Interviewer: The starting design is an 83-residue minibinder against a bacterial methionine--tRNA ligase.

The target sequence is: MENKDTASEELIGIEDFSKIKLALAKVLDVEEVPKSDKLLKLEVKIGDEKRTILAGIKQYYNKEELIGKKILVVYNLKPRKMMGFESQGMVLALSDGENFSLIVPDKDVKDGTFAR

The binder starts as: GYSLEDGEEEIREEYEKIKKIAPPEQRERLSEILRAVEEGASADEIERLVDEFEEEFEGEEIFGAYANFIILLREYVRMKRKQ

Co-folded model of the target and the binder:
């Protein structure tokens, strides 16, 4: 009896990936969240659109280094309530245990551009 | 303003999202923390449960998906201590 079942990792089709929209957002403003040690409230521009996104990056970034920065976000995430604010998207980041980094374009690209 | 009741509601809403992706053992631990909040456990007890969960699972790839849940709980604990 031979079992050819070797799936230790599930693959997705392109149709599943196509459901996710990743957009480049430009940080316009940064505010602290009352009663929060971890959250920053970001106002971002994505092309002609502005949004508020809450991100737990306060311990890694300050306002000065964030203003004007272009960062990758999940564009079509359902809104979430965080500390009484509505967050419209999710900031993507990398952490390898030693370093924490937002995801930024290698070359200058306009905000509102979608990853593909 | 933002109250403990608001915090509990946000914690519950966040749990409903992450439970769909959490492995069974982690989902059980997350639900245990939510239950402690809903049953009015002390700030110290809630913090202990969160600390233990973080210490045990923070190294797993999926742990990042719990970030908002953990943040809300830490802020809830801070607010509860000021009561």
């Amino acid at each position: 009896m031979e079992n050819k079942d070797t799936a230790s990792e599930e693959l997705i089709g392109i149709e599943d990936f196509s459901k996710i929209k990743l957009a480049l957002a430009k940080v316009l403003d940064v505010e602290e969240v009352p009663k929060s040690d971890k959250l920053l409230k970001l106002e971002v521009k994505i092309g002609d659109e502005k949004r508020t996104i809450l991100a737990g990056i306060k311990q890694y970034y300050n306002k000065e280094e964030l203003i004007g920065k272009k960062i990758l976000v999940v564009y079509n995430l359902k809104p979430r309530k965080m500390m009484g604010f509505e967050s419209q998207g999710m900031v993507l980041a990398l952490s390898d245990g030693e370093n924490f980094s937002l995801i930024v374009p290698d070359k200058d690209v306009k905000d509102g551009t979608f990853a593909r | 303003g933002y109250s403990l009741e608001d915090g509990e509601e946000e914690i519950r809403e966040e749990y409903e999202k992450i439970k769909k992706i959490a492995p069974p053992e982690q989902r059980e631990r997350l639900s245990e923390i939510l239950r402690a909040v809903e049953e009015g456990a002390s700030a110290d007890e809630i913090e202990r449960l969160v600390d233990e969960f973080e210490e045990e699972f923070e190294g797993e790839e999926i742990f990042g998906a719990y970030a908002n849940f953990i943040i809300l709980l830490r802020e809830y604990v801070r607010m509860k201590r000021k009561q």

How does it sit on the target?

Designer: Its first and fourth helices meet around target M82 and M83. From helix 1, binder E10 lies against target K81, M82 and M83 and hydrogen-bonds to the backbone of M83 and G84. Binder E14 forms a salt bridge with target R80, which binder K17 also touches. From helix 4, binder N68, I71 and L72 gather around target M82, while binder E75, R78 and M79 meet the target loop around K35 to D37. Binder Y2 reaches both regions from a loop.

All the structures and binding effects here are computed, and experiments would be needed to confirm them.

Interviewer: Each mutant is compared with the parent, the best design so far. What does E75S do to the starting binder?

Designer: It is predicted to weaken binding greatly. Binder E75 rests against target S36 and M83 and hydrogen-bonds to the backbone of target D37. Serine may be too short to keep that bond, but the mutant has no reliable placement on the target, so its contacts are unknown.

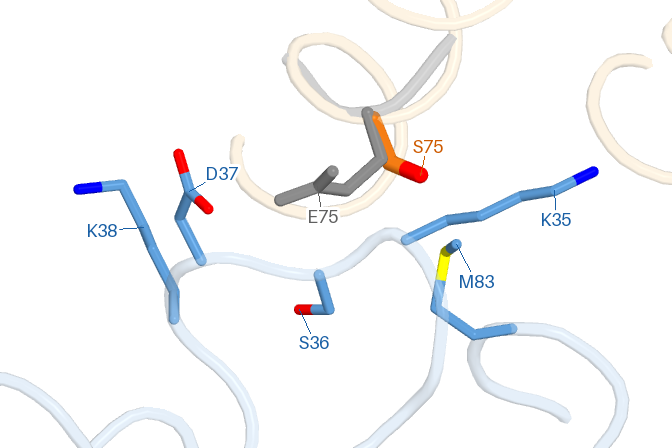
E75S is overlaid on the parent's pose near target S36, D37 and M83, with the old side chain gray, the new one orange and target residues blue. These views use one predicted model apiece and draw its polar contacts as dashes; only those that persist from model to model count as bonds in the text.

Interviewer: And E75S together with K19R?

Designer: The pair is predicted to be very damaging, again with no dependable pose. Binder K19 has no steady contact with the target, and exchanging it for another positive residue does not make up for the serine.

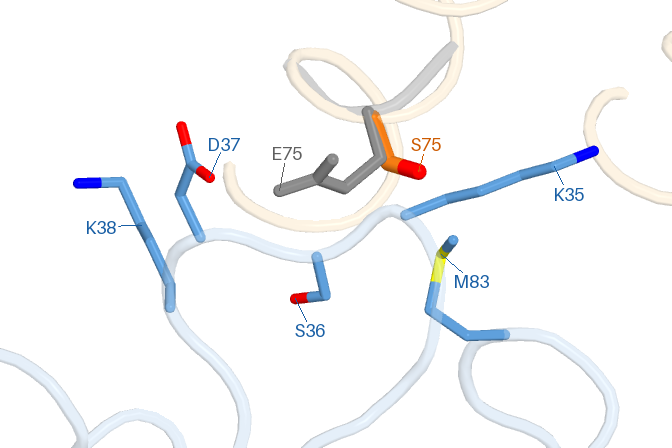
E75S from the double mutant is laid onto the parent's pose beside target K35 to K38 and M83.

Interviewer: What about Y2Q?

Designer: Predicted binding is far weaker. Binder Y2 lies against target M83 and G84 and hydrogen-bonds through its backbone to target K35. Glutamine keeps that backbone, so the missing aromatic ring is the likelier cause, although the mutant's placement is uncertain.

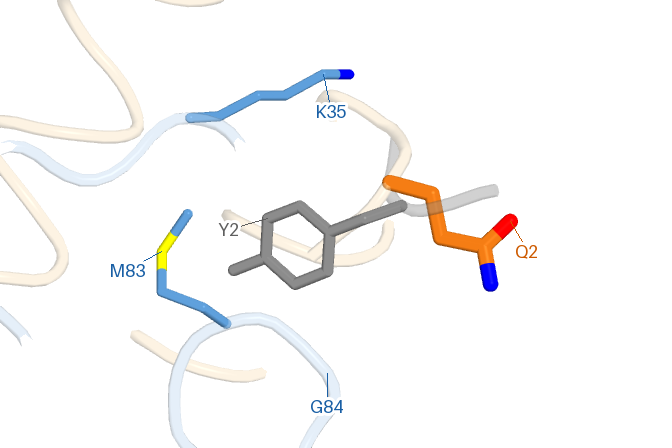
Y2Q is superimposed on the parent's pose with target K35, M83 and G84.

Interviewer: How does E75F fare?

Designer: It is predicted to weaken binding. Phenylalanine offers a nonpolar surface that might suit target M83, but its side chain cannot accept the hydrogen bond from the target's D37 backbone. No trustworthy pose shows where the ring goes.

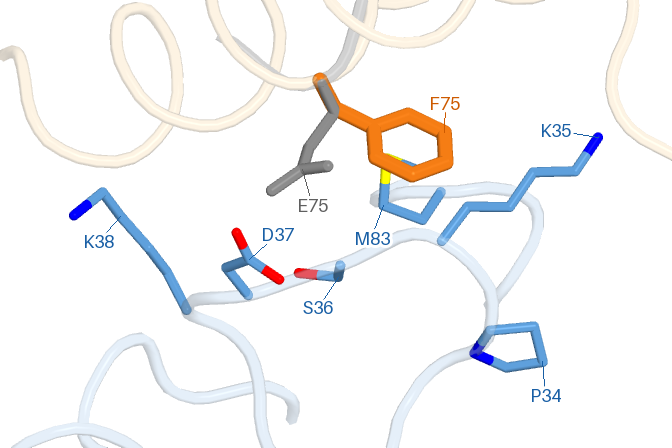
E75F is overlaid on the parent's pose beside target P34 to K38 and M83.

Interviewer: What happens with E14D and N68Q together?

Designer: They are predicted to be tolerated, with no clear gain, so the parent stays. Binder D14, though shorter than glutamate, keeps the salt bridge to target R80. Binder Q68 still touches target M82 and adds packing and a hydrogen bond with R80. Each mutation preserves its side chain's chemical group, which may be why so little changes.

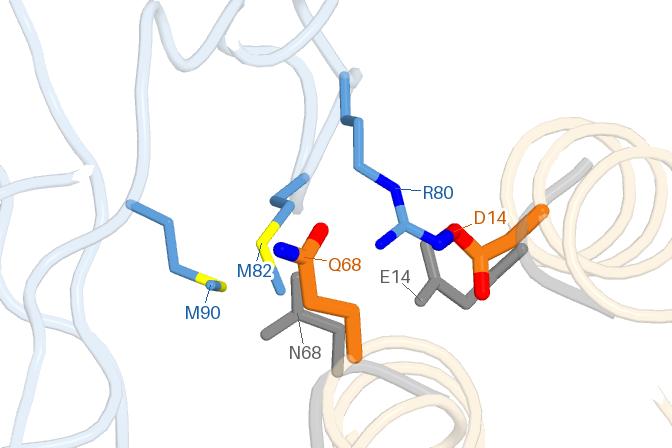
N68Q and E14D are shown with target R80, M82 and M90.

Interviewer: And N68Y by itself?

Designer: That is predicted to be severely damaging. Binder N68 sits against target M82, and a bulky, rigid ring may crowd the space there. This is an inference, since the mutant finds no convincing position.

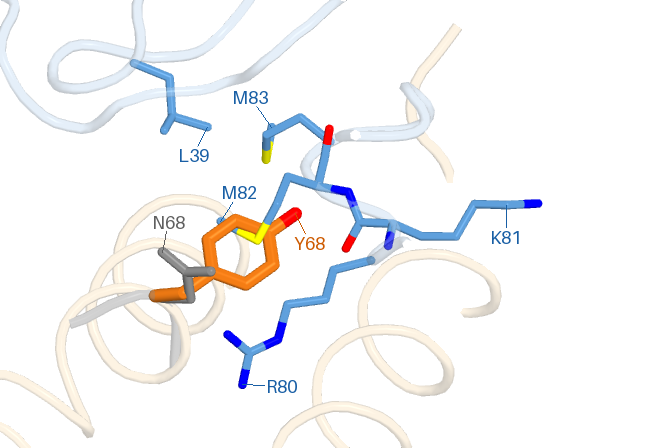
N68Y is placed on the parent's pose among target L39 and R80 to M83.

Interviewer: What does Y2R with N68G give?

Designer: A large predicted loss of binding, with the pose unresolved. Arginine replaces the ring that lies on target M83 and G84, and glycine removes a side chain that touches target M82. Either or both could be responsible.

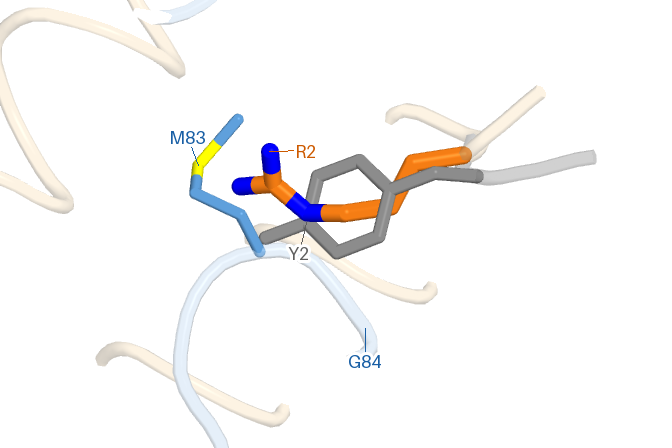
Y2R is laid onto the parent's pose next to target M83 and G84.

Interviewer: How about M79D?

Designer: It is predicted to weaken binding sharply. Binder M79 leans on target K35. An acid beside a lysine sounds attractive, but lysine also has a long hydrocarbon stem, which methionine can probably cover better than a short, charged aspartate. The new contacts cannot be read reliably.

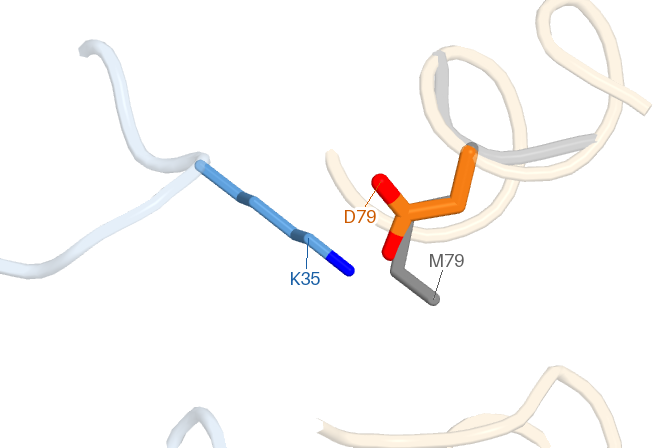
M79D is overlaid on the parent's pose beside target K35.

Interviewer: What is the effect of N68D?

Designer: It is predicted to be damaging, and the placement becomes doubtful. Aspartate is about the size of asparagine, so the cost plausibly comes from putting a charge against nonpolar target M82.

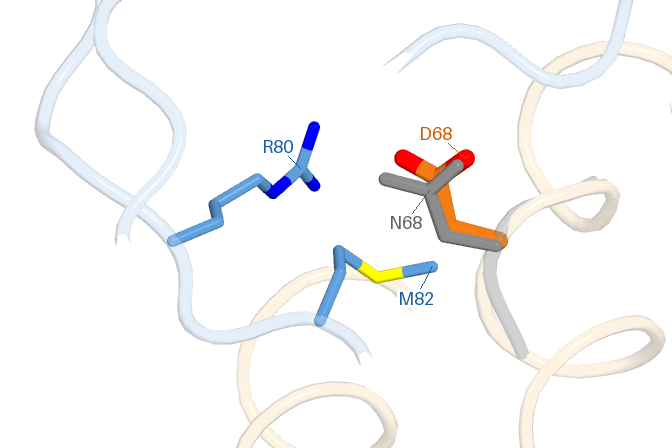
N68D is superimposed on the parent's pose with target R80 and M82.

Interviewer: And L72F?

Designer: Binding is predicted to be much weaker. Binder L72 nestles against target M82. Phenylalanine is hydrophobic too, which suggests that size and shape matter here, though there is no firm pose to confirm a clash.

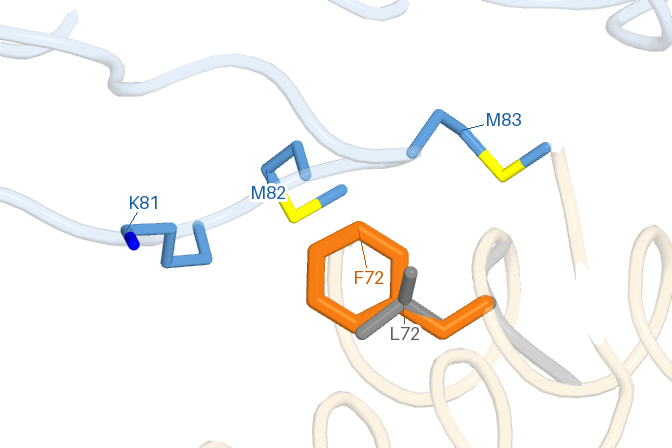
L72F is placed on the parent's pose near target K81, M82 and M83.

Interviewer: What does Y2E do?

Designer: It is predicted to be highly damaging and leaves the binder without a settled position. Like glutamine and arginine, glutamate lacks tyrosine's flat ring, consistent with target M83 and G84 favoring a broad packing surface.

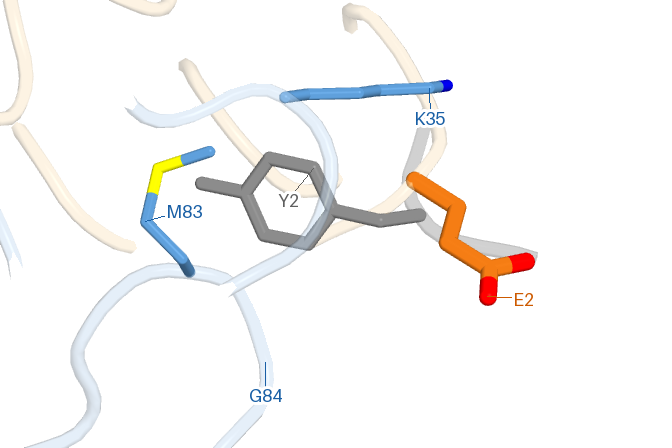
Y2E is laid onto the parent's pose with target K35, M83 and G84.

Interviewer: How do N68V and R78Q fare together?

Designer: They are predicted to weaken binding. Glutamine cannot keep binder R78's salt bridge with target D37, and valine puts a branched side chain where binder N68 meets target M82. The pose is uncertain, and the two effects cannot be separated.

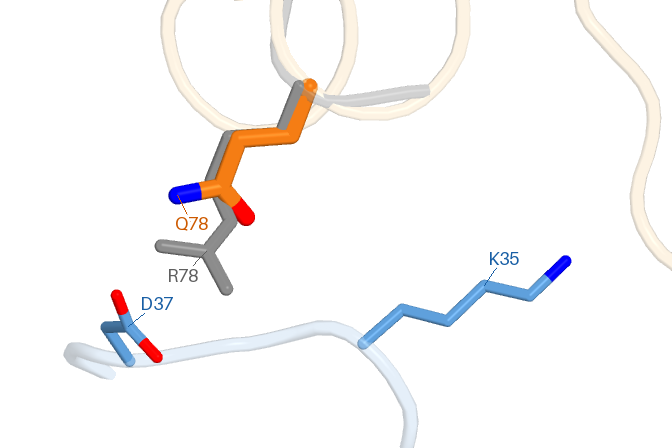
R78Q is overlaid on the parent's pose beside target K35 and D37.

Interviewer: What about I71E?

Designer: It is predicted to weaken binding drastically. Binder I71 fits against target K38, L39 and M82, a largely nonpolar surface. Burying a carboxylate there probably costs more than the nearby lysine can repay, although the mutant's arrangement is unclear.

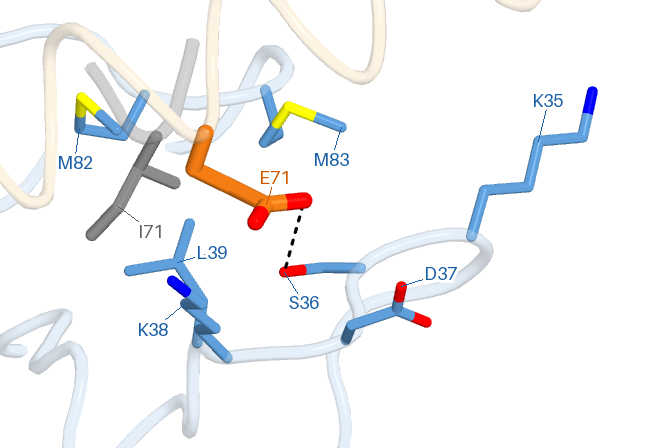
I71E is shown with target K35 to L39, M82 and M83.

Interviewer: And E13K?

Designer: It is predicted to be very damaging, so the starting design is still the parent. Binder E13 has no consistent target contact and the mutant has no reliable pose, so contacts do not explain this. Possibly the charge reversal is unwelcome near a target surface rich in lysine and arginine.

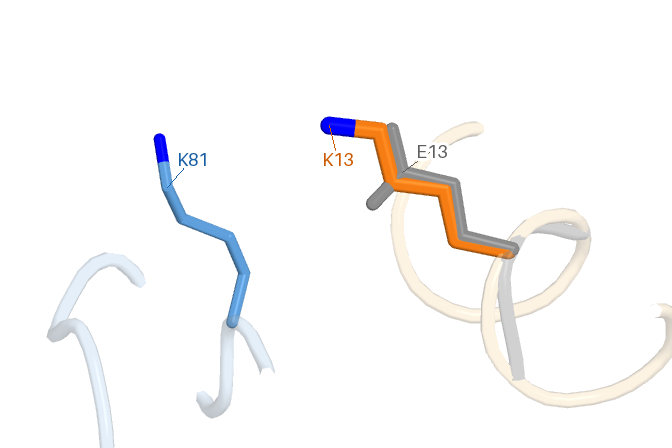
E13K is superimposed on the parent's pose with target K81.

Interviewer: What happens with K17E and K82E?

Designer: They are predicted to strengthen binding greatly, and this mutant becomes the parent. Binder K17 holds a positive charge close to target R80, whereas E17 keeps the packing without that repulsion, though it forms no salt bridge. Binder position 82 has no steady target contact before or after. Relief at R80 is a plausible reason, but a more negative binder overall may also help, and neither mutation appears alone. The gain comes despite binder K20 now lying near the similarly charged target K78.

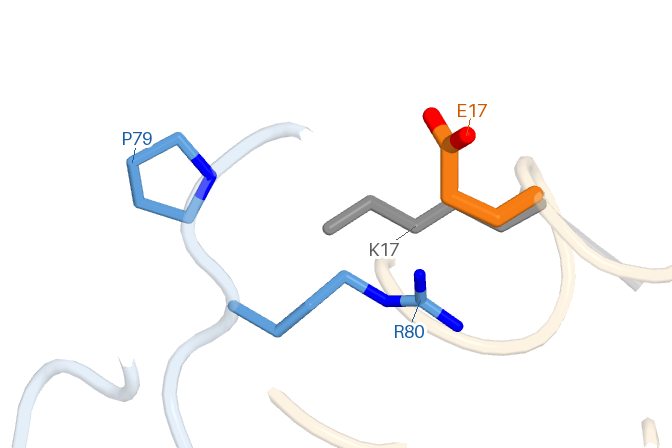
K17E is shown beside target P79 and R80.

Interviewer: What does E61H do to this parent?

Designer: It is predicted to be advantageous and is carried forward. Neither glutamate nor histidine at this helix 4 position steadily touches the target. Elsewhere, binder I71 regains its packing against target M82, so the effect may be indirect, but the contacts do not show how it arises.

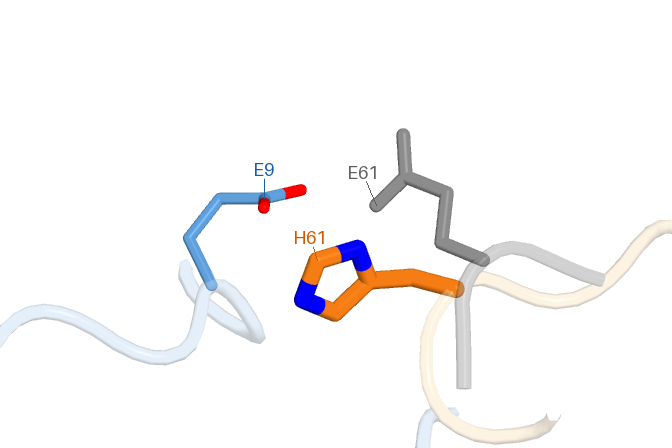
E61H is shown with target E9.

Interviewer: And E75S on the parent carrying K17E, E61H and K82E?

Designer: Here it is predicted to strengthen binding, and it is kept. In the parent, binder E75 hydrogen-bonds to target S36 and the backbone of D37 and K38. S75 instead bonds to the backbone of target K35 and still touches target M83. Binder L72 gains packing with target M83, and binder M79 with target K35. Meanwhile, binder R74 leaves target K38, and binder R78 loses a hydrogen bond to the K35 backbone.

The same mutation is predicted to be very damaging in the starting design. Perhaps that interface depends on the glutamate, while a better supported one can settle around a smaller residue.

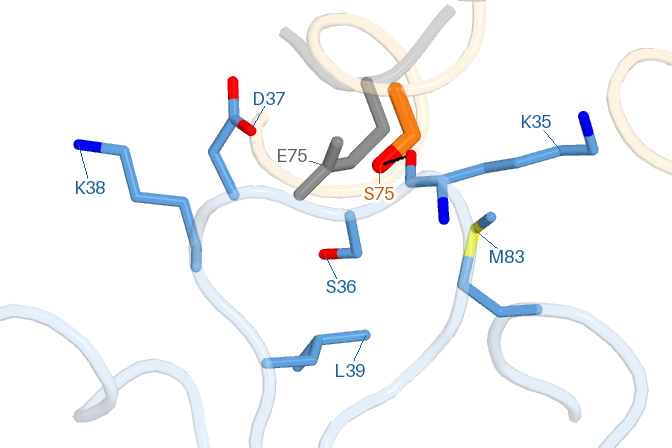
E75S is shown with target K35 to L39 and M83.

Interviewer: How do E8I and N68P fare together?

Designer: They are predicted to leave binding about the same, and the parent stays. Binder position 8 has no steady target contact with either residue, and P68 rests on target M82 as asparagine does. Proline often disturbs a helix, but the pair shows no clear net cost here.

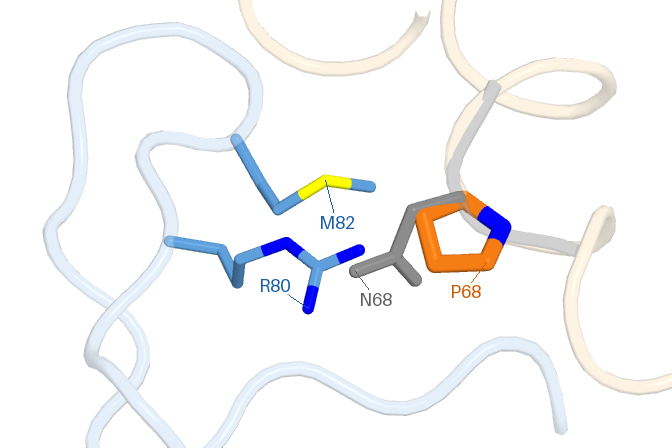
N68P is shown beside target R80 and M82.

Interviewer: Which design comes out best overall?

Designer: The one carrying K17E, E61H, E75S and K82E. It is predicted to bind far better than the start, and its interface is modelled with confidence.

Its sequence is: GYSLEDGEEEIREEYEEIKKIAPPEQRERLSEILRAVEEGASADEIERLVDEFEEEFEGEHIFGAYANFIILLRSYVRMKREQ

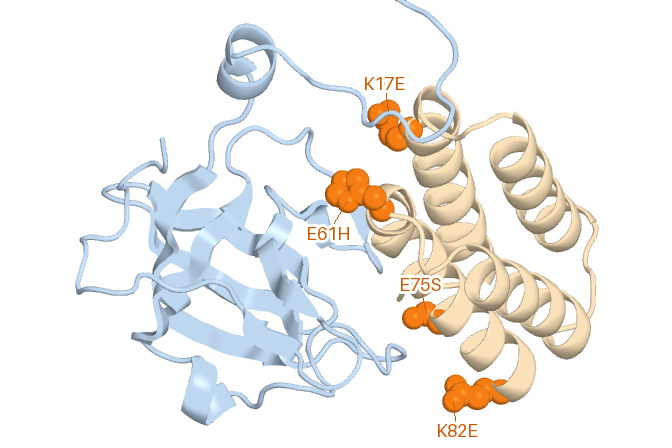
The whole final complex has the target in pale blue, the binder in pale orange and the side chains that differ from the start as orange spheres.

Interviewer: So what does this target want from a binder?

Designer: The predictions favor close packing around target M82 and M83, with a tyrosine at binder position 2 and aliphatic side chains at 71 and 72. Binder E10 adds hydrogen bonds to the target backbone, though no mutant tests it. Binder position 68 suits asparagine, with glutamine and proline each tolerated in a double mutant.

Around that core, they favor an acid at binder position 14 for target R80 and, on evidence from paired mutations, glutamate at 17 beside the same arginine and arginine at 78 for target D37. Binder M79 suits target K35. Binder position 75 does best with a side chain that hydrogen-bonds to the target loop: glutamate in the starting design, serine once K17E, E61H and K82E are present.

On the binder, the predictions argue against acids at 68, 71 or 79, bulky rings at 68, 72 or 75, losing the ring at 2, and probably positive charge at 13 and 17 on helix 1.